Q: How does a nanobody grip a helical surface where exposed hydrophobic side chains sit among charged ones? The target is a DUF1476 domain-containing protein from Phycisphaerae.

Target sequence: MSGFSKREDAFENKFAFDAEKRFKVEARRNKLLAQWFGDRAKMSADQIAQYAAELIQHDLKKPGDDDVLKKLAADLKARGVTVSETEVRAEMSRCVQIASEQTANEG

Starting nanobody: EVQLQASGGGFVQPGGSLRLSCAASGYTLSDYSVGWFRQAPGKEREFVSAILNDGDDTTYYADSVKGRFTISRDNSKNTVYLQMNSLRAEDTATYYCAPLGLVRAARRTGNDNYWGQGTQVTVSS

Computed backbone of the complex, before any changes:
């Protein structure tokens, strides 16, 4: 293989690998958020897993100002669960921190 | 270039089946979360299915394909598959596979160089 082709592949492979690491943090965060949501909404384990799937699908959509915070807040309100937006934001930050630590150890 | 190669498309009658393959050389696909996407002419590319690199191979499906499509991974062949059953005319599209991390990253940059050529699925009587 040519050195030029190999250098381009190495750069793109590193970018893809770094992007996967970021995605893993986000996916883990969403699992943690789904668990927190499900505990408050008294959901079954199967329902929690489905909600984690919904959060991840939400994150894969092309950006249009939607974010996970707004979805989570709306879904809590729809189920009659009383949680302030400040508390939701705080939990999201906590889940990001935990997810970053957990995925770094797997890595 | 970081491109996964989708293959296995073709012409099929409604109700038929096809299996798409997603392969890469130089990558260990088991290290990546992989998704299938599709784009019909004049429409936006849309999510179809995903399989995560999360230890459990967690799978996801768009509502329109649940129960008809199955995503799977065969690490011995370094390949991700999309088994499509009960095909409908609305499934007609070019199908692409991509690493989900790159799809996520492109949300912010607009960079779409990773999509590759895709594989055409045409469902028509």
């Amino acid at each position: 293989m040519s050195g030029f082709s190999k250098r381009e592949d190495a750069f793109e492979n590193k970018f893809a690998f770094d992007a996967e690491k970021r995605f893993k943090v986000e996916a883990r965060r969403n699992k943690l958020l789904a668990q927190w949501f499900g505990d408050r909404a008294k959901m079954s384990a199967d329902q929690i897993a489905q909600y984690a799937a919904e959060l991840i699908q939400h994150d894969l959509k092309k950006p249009g100002d939607d974010d996970v915070l707004k979805k989570l807040a709306a879904d809590l309100k729809a189920r009659g669960v009383t949680v302030s937006e400040t508390e939701v934001r705080a939990e999201m930050s906590r889940c990001v921190q935990i997810a970053s630590e957990q995925t770094a150890n797997e890595g | 270039e970081v491109q996964l190669q989708a293959s296995g498309g073709g012409f099929v009658q409604p109700g038929g089946s096809l299996r798409l393959s997603c392969a890469a050389s130089g990558y260990t696909l088991s290290d990546y979360s992989v998704g299938w996407f599709r784009q019909a002419p004049g429409k936006e590319r849309e999510f179809v299915s995903a399989i995560l690199n999360d230890g459990d191979d967690t799978t996801y499906y768009a509502d329109s394909v649940k129960g008809r499509f199955t995503i799977s991974r065969d690490n011995s062949k370094n390949t991700v598959y999309l088994q499509m059953n009960s095909l409908r005319a609305e499934d007609t599209a070019t199908y692409y596979c991509a690493p989900l991390g790159l799809v996520r990253a492109a949300r912010r940059t607009g960079n779409d160089n990773y999509w590759g050529q895709g594989t055409q699925v045409t469902v028509s009587s």

A: It must cover the greasy patches without stranding nearby charges. The structures and outcomes here are model predictions, with no binding measurements behind them. Numbering is sequential along each chain, not an antibody scheme. Swapped residues are the binder's; their partners are the target's.

Q: The first round puts aspartate in place of Thr28 and lysine in place of Asp31, in CDR1.

A: Thr28 has no steady partner, and Asp31 grazes target Glu20. Predicted affinity is higher, making this the running best. Neither position gains contacts. Removing an acid near Glu20 may ease repulsion, but the swaps are not separated.

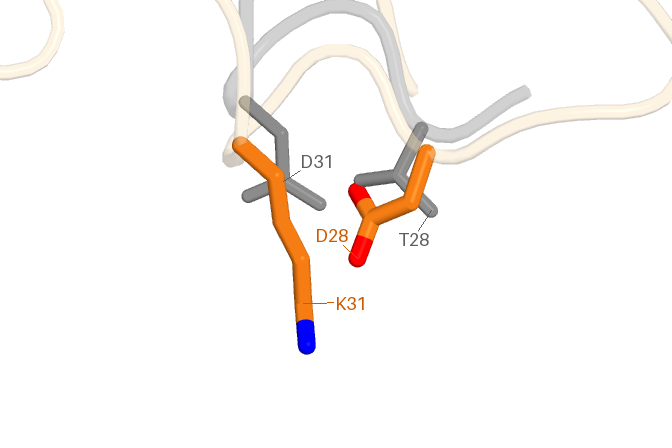
Asp28 and Lys31, with old side chains gray and new ones orange; target residues, blue elsewhere, are too distant to draw. Here and below, any dashes link polar atoms that lie close in one sampled model; the text follows the consensus of the predictions, so the two can differ.

Q: What about tyrosine in place of Ser33?

A: Serine touches target Phe23 and hydrogen-bonds to Glu20 through both backbone and side chain. The swap is expected to hurt. Tyrosine reaches Lys24 and Ala27 but loses the side-chain bond, which probably matters more.

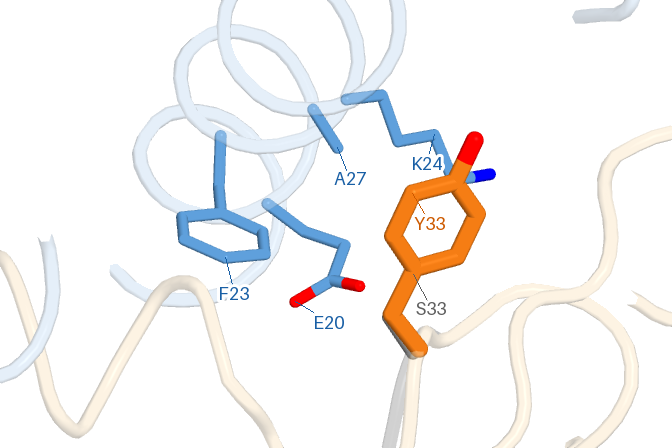
Tyr33 with target Glu20, Phe23, Lys24 and Ala27.

Q: In CDR3, alanine in place of Val103 and tyrosine in place of Arg104?

A: Valine rests against target Leu60; arginine forms salt bridges with Glu26 and Asp65 and bonds to the Asp59 and Lys62 backbone. Predicted affinity is lower. Tyrosine meets Phe23 and Leu60 but forfeits the bridges, while alanine loses Leu60. Either loss could be responsible.

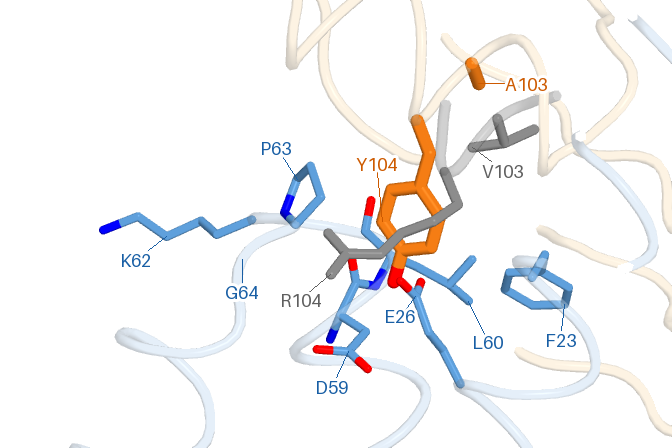
Ala103 and Tyr104 near target Phe23, Asp59 and Leu60.

Q: Alanine in place of Leu52, with lysine in place of Arg104?

A: Leu52, in CDR2, covers target Phe23, and Arg104 pairs with Glu26 and Asp65. This pair is expected to hurt. Lysine still bridges to Glu26 but drops the backbone bonds. Alanine no longer reaches Phe23, plausibly costing hydrophobic burial.

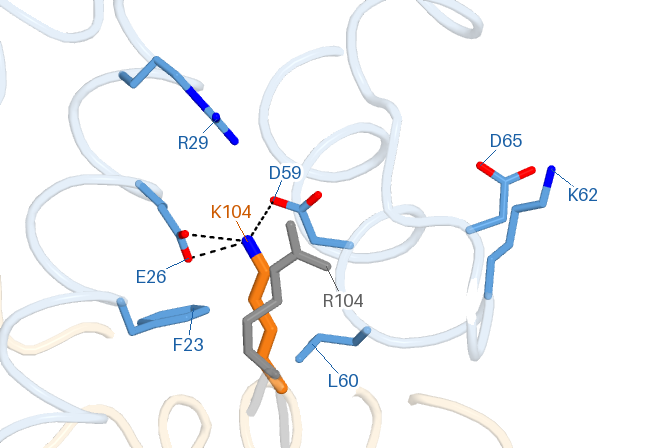
Lys104 with target Glu26 and Asp59.

Q: Histidine in place of Tyr32?

A: Tyrosine lies across target Ala16, Phe17 and Glu20. Predicted affinity hardly moves, so the running best stands. Histidine keeps only Ala16, though a new backbone bond from binder Gly26 to target Asn13 may compensate.

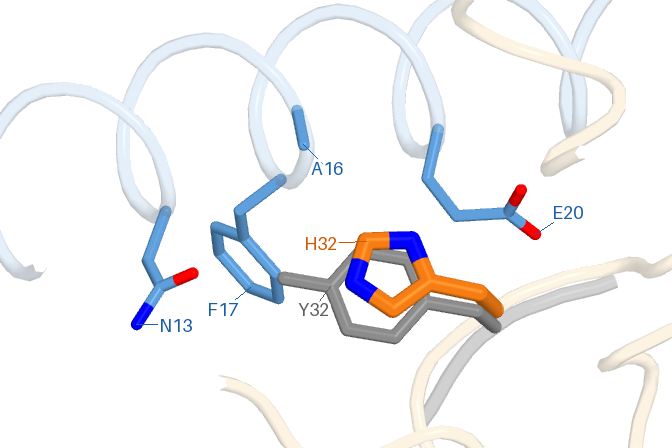
His32 near target Ala16, Phe17 and Glu20.

Q: Phenylalanine in place of Arg104 and glycine in place of Ala106?

A: Arginine holds its salt bridges; Ala106 has no lasting contact. No real change is expected. Glycine also finds no partner, while phenylalanine settles against target Phe23, Glu26 and Leu60, perhaps replacing charge pairing with burial.

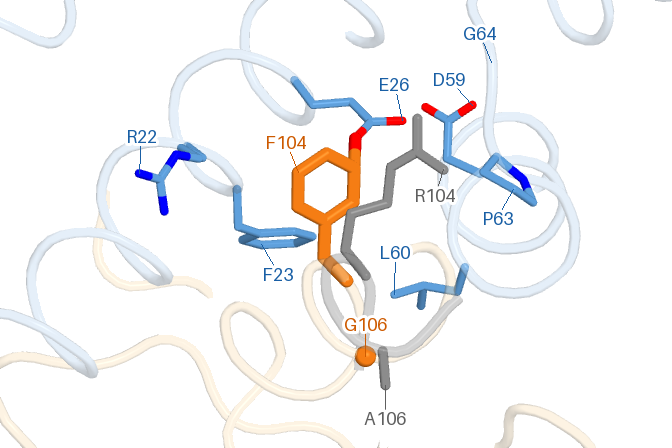
Phe104 and Gly106 near target Phe23, Glu26 and Leu60.

Q: Alanine in place of Gly101, with tyrosine in place of Arg104?

A: Glycine skims target Ala19, Glu20 and Phe23, and arginine pairs with Glu26. Predicted affinity comes out lower. Tyrosine hydrogen-bonds to Glu26, and alanine presses into glycine's neighbors. The added methyl may crowd the helix.

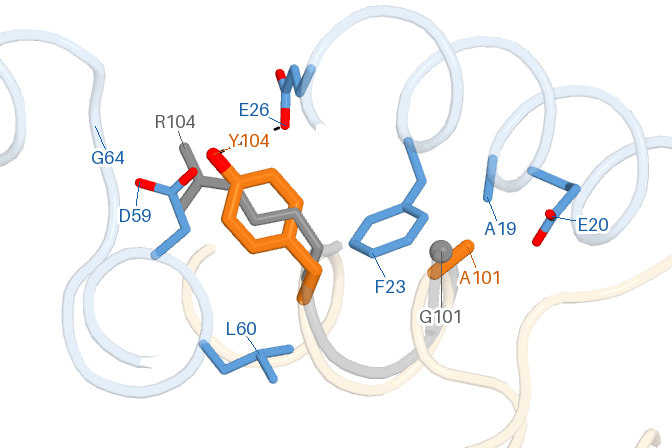
Ala101 and Tyr104 with target Ala19, Glu20, Phe23 and Glu26.

Q: Arginine in place of Tyr32 and tyrosine in place of Ser33?

A: The originals cover target Ala16, Phe17 and Phe23 and bond to Glu20. Together the swaps are expected to hurt. Arginine touches only Glu20, and Tyr33 bonds to Glu106 instead of Glu20. Losing that anchor again seems a likely cause.

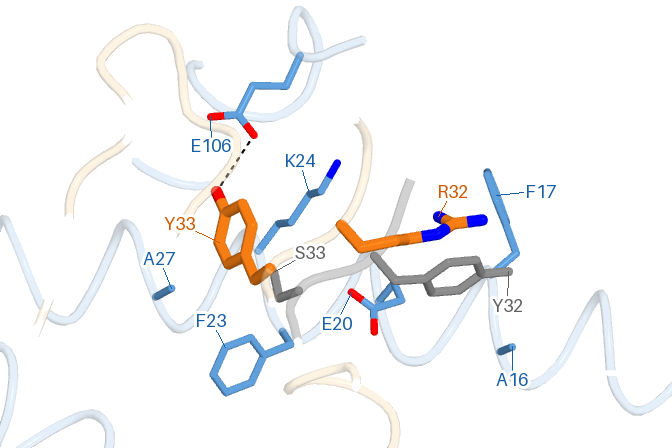
Arg32 and Tyr33 with target Glu20, Phe23 and Glu106.

Q: Valine in place of Leu102 and tryptophan in place of Arg108?

A: Leucine contacts target Phe15 and Ala16; Arg108 has no steady partner. Predicted affinity is about level. Valine keeps both contacts, and tryptophan reaches Pro63 and Gly64, a loop that apparently offers little extra.

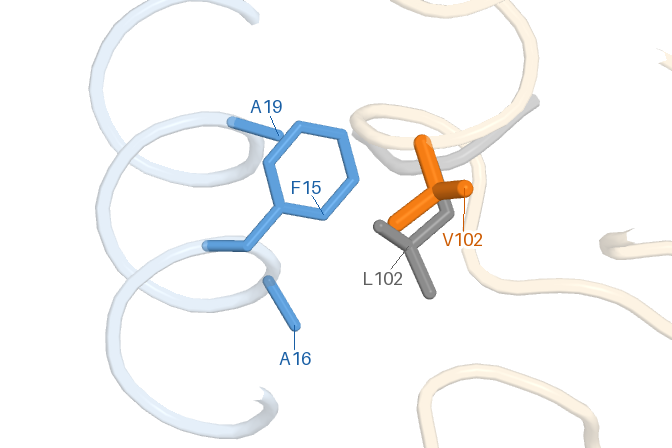
Val102 with target Phe15 and Ala16.

Q: And tyrosine in place of Arg104, alone?

A: Arginine's salt bridges to target Glu26 and Asp65 are at stake. The swap is expected neither to help nor to hurt. Tyrosine touches Phe23 and hydrogen-bonds to Glu26, seemingly a fair exchange. That points to Ala103 and Ala101 as the liabilities in the earlier tyrosine pairs.

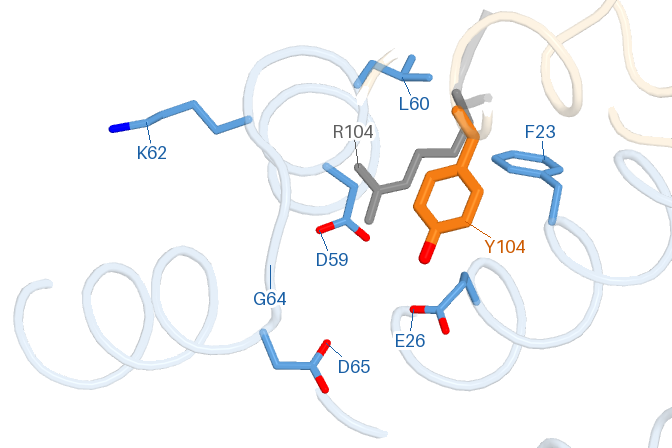
Tyr104 with target Phe23 and Glu26.

Q: Glycine in place of Ser33?

A: Serine offers its hydroxyl to target Glu20 and touches Phe23. Predicted affinity is lower. Only the backbone bond survives. With both larger and smaller replacements faring worse, a compact hydrogen-bond donor seems to suit this spot.

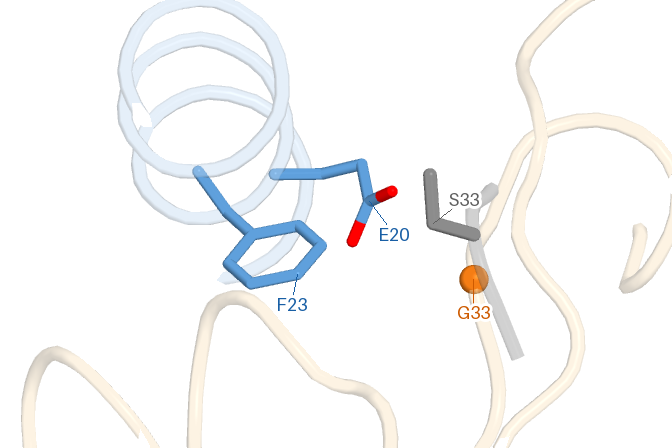
Gly33 with target Glu20 and Phe23.

Q: Proline in place of Gly55, in CDR2?

A: Glycine makes no steady contact. This swap is expected to help, and it joins the running best. Proline rests against target Glu106, and its ring may also stiffen the loop in a favorable shape.

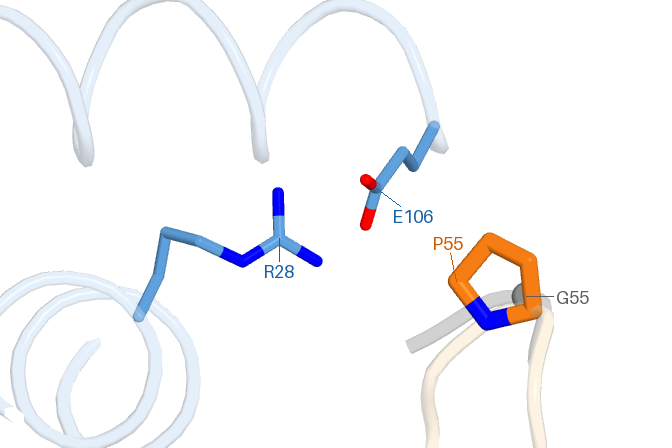
Pro55 near target Arg28 and Glu106.

Q: Histidine in place of Arg107?

A: Arginine leans on target Lys62. Predicted affinity is essentially unchanged. Histidine bonds to the Asp59 and Leu60 backbone and touches Pro63, but the extra contacts do not translate into a gain.

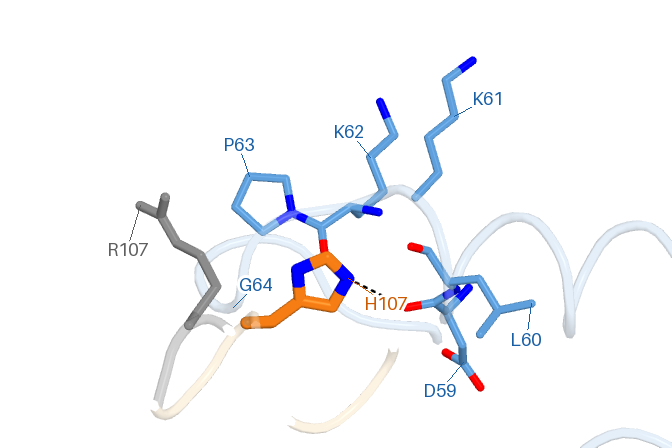
His107 with target Asp59, Leu60, Lys62 and Pro63.

Q: Phenylalanine in place of Leu52 and alanine in place of Gly101?

A: Both originals sit by target Phe23, glycine only lightly. Predicted affinity is far lower. Phenylalanine extends to Ala27 and Ile56, while alanine again presses on Ala19, Glu20 and Phe23. Added bulk at both positions may overfill the space.

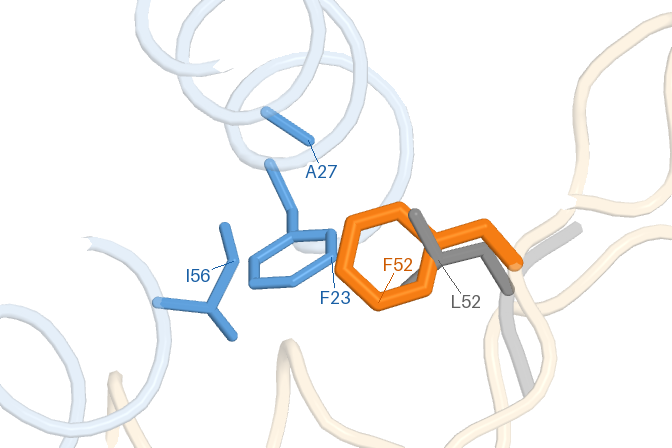
Phe52 with target Phe23, Ala27 and Ile56.

Q: Phenylalanine in place of Tyr32 and isoleucine in place of Leu52?

A: Tyrosine spans target Ala16, Phe17 and Glu20; leucine meets Phe23. The pair is expected to help, and both swaps carry forward. Phe32 keeps tyrosine's partners, and Ile52 adds Ala27. Its branching may fit more snugly, though neither swap is isolated.

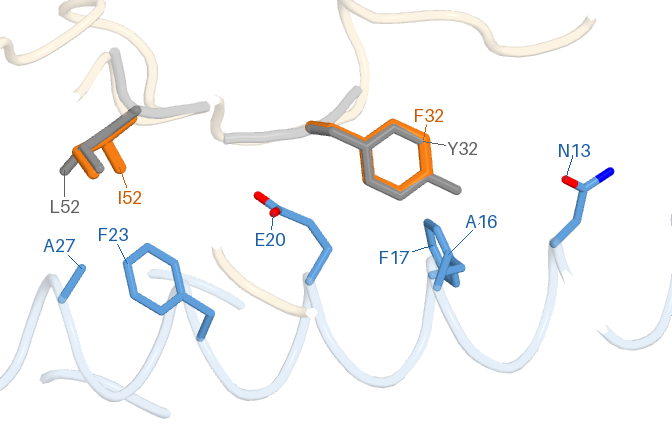
Phe32 and Ile52 with target Ala16, Phe17, Phe23 and Ala27.

Q: Glycine in place of Pro55 and leucine in place of Arg104?

A: Proline touches target Glu106; arginine now contacts Phe23, Glu26 and Asp59. Predicted affinity falls. Glycine loses Glu106, and leucine meets Phe23, Asp59 and Leu60 but abandons Glu26. Undoing the proline could explain this, and leucine may contribute.

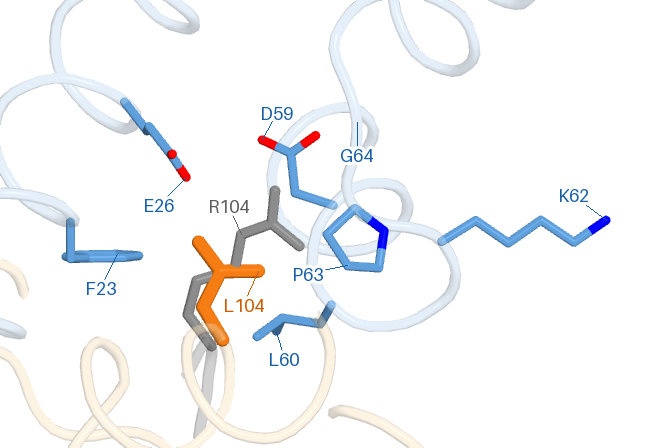
Leu104 with target Phe23, Asp59 and Leu60.

Q: Phenylalanine in place of Ile52 and serine in place of Thr58?

A: Isoleucine covers target Phe23 and Ala27, and threonine hydrogen-bonds to the target's Lys31. These swaps are expected to hurt badly. Serine loses that bond, and phenylalanine again reaches Ile56. Both large drops share Phe52, suggesting the ring is too big, although it never appears alone.

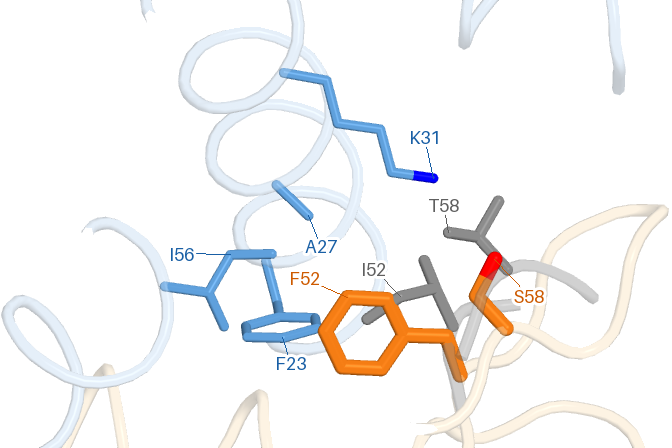
Phe52 and Ser58 with target Phe23, Ala27, Lys31 and Ile56.

Q: Phenylalanine in place of Tyr27 and methionine in place of Leu102?

A: Tyrosine brushes target Asn13 and Ala16; leucine lies against Phe15 and Ala16. Predicted affinity stays much the same. Phe27 has no steady contact and methionine keeps leucine's partners, so little seems to be traded.

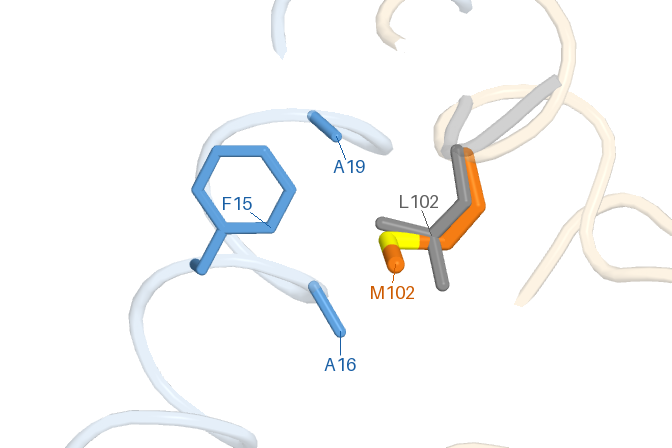
Met102 with target Phe15 and Ala16.

Q: Methionine in place of Leu102, by itself?

A: Leucine again starts against target Phe15 and Ala16. No appreciable change is expected. Methionine covers the same patch, which appears to accept various nonpolar shapes.

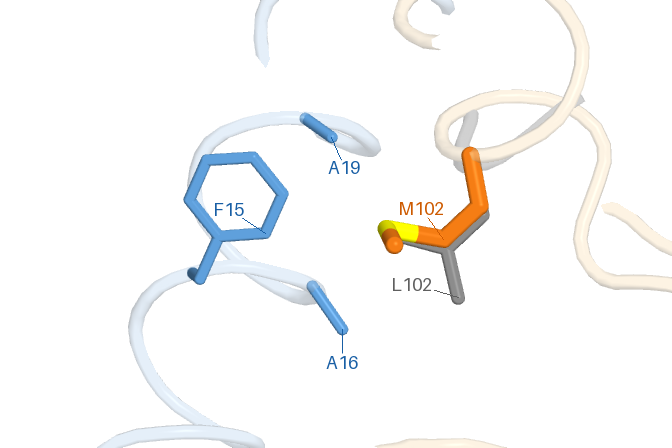
Met102 near target Phe15, Ala16 and Ala19.

Q: Which design comes out ahead?

A: The one carrying Asp28, Lys31, Phe32, Ile52 and Pro55, with predicted affinity far higher than at the start.

Final nanobody: EVQLQASGGGFVQPGGSLRLSCAASGYDLSKFSVGWFRQAPGKEREFVSAIINDPDDTTYYADSVKGRFTISRDNSKNTVYLQMNSLRAEDTATYYCAPLGLVRAARRTGNDNYWGQGTQVTVSS

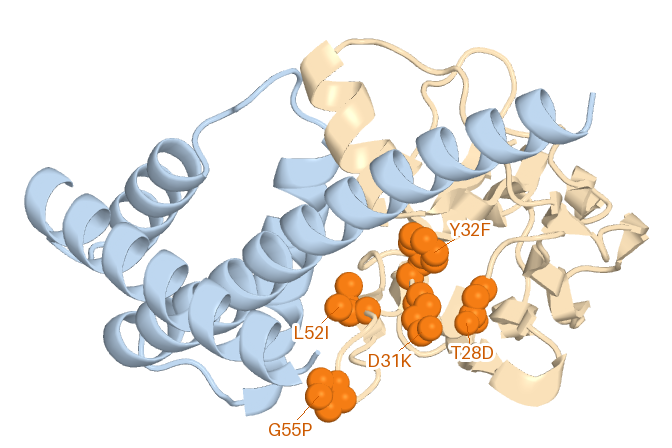
The final complex, with the target pale blue, the binder pale orange and changed side chains as orange spheres.

Q: So what does this target want from a binder?

A: The predictions favor nonpolar cover for target Phe23 and Leu60, supplied by binder Ile52, Leu100 and Val103, with framework Phe37 and Phe47. Beside that, they favor binder Ser33 bonding to target Glu20, tiny Gly101 against the helix, and Pro55 by target Glu106. Binder Asp28, Lys31 and Phe32 belong to favored pairs, without individual credit.

There is latitude at binder position 102, which takes leucine, valine or methionine, and at 104, where arginine or an aromatic ring can lie by target Glu26. The predictions argue against replacing Ser33 with tyrosine or glycine and, less directly, against enlarging Gly101, trimming Val103, or putting alanine or phenylalanine at 52. Around target Phe23, a close fit appears to matter more than added bulk.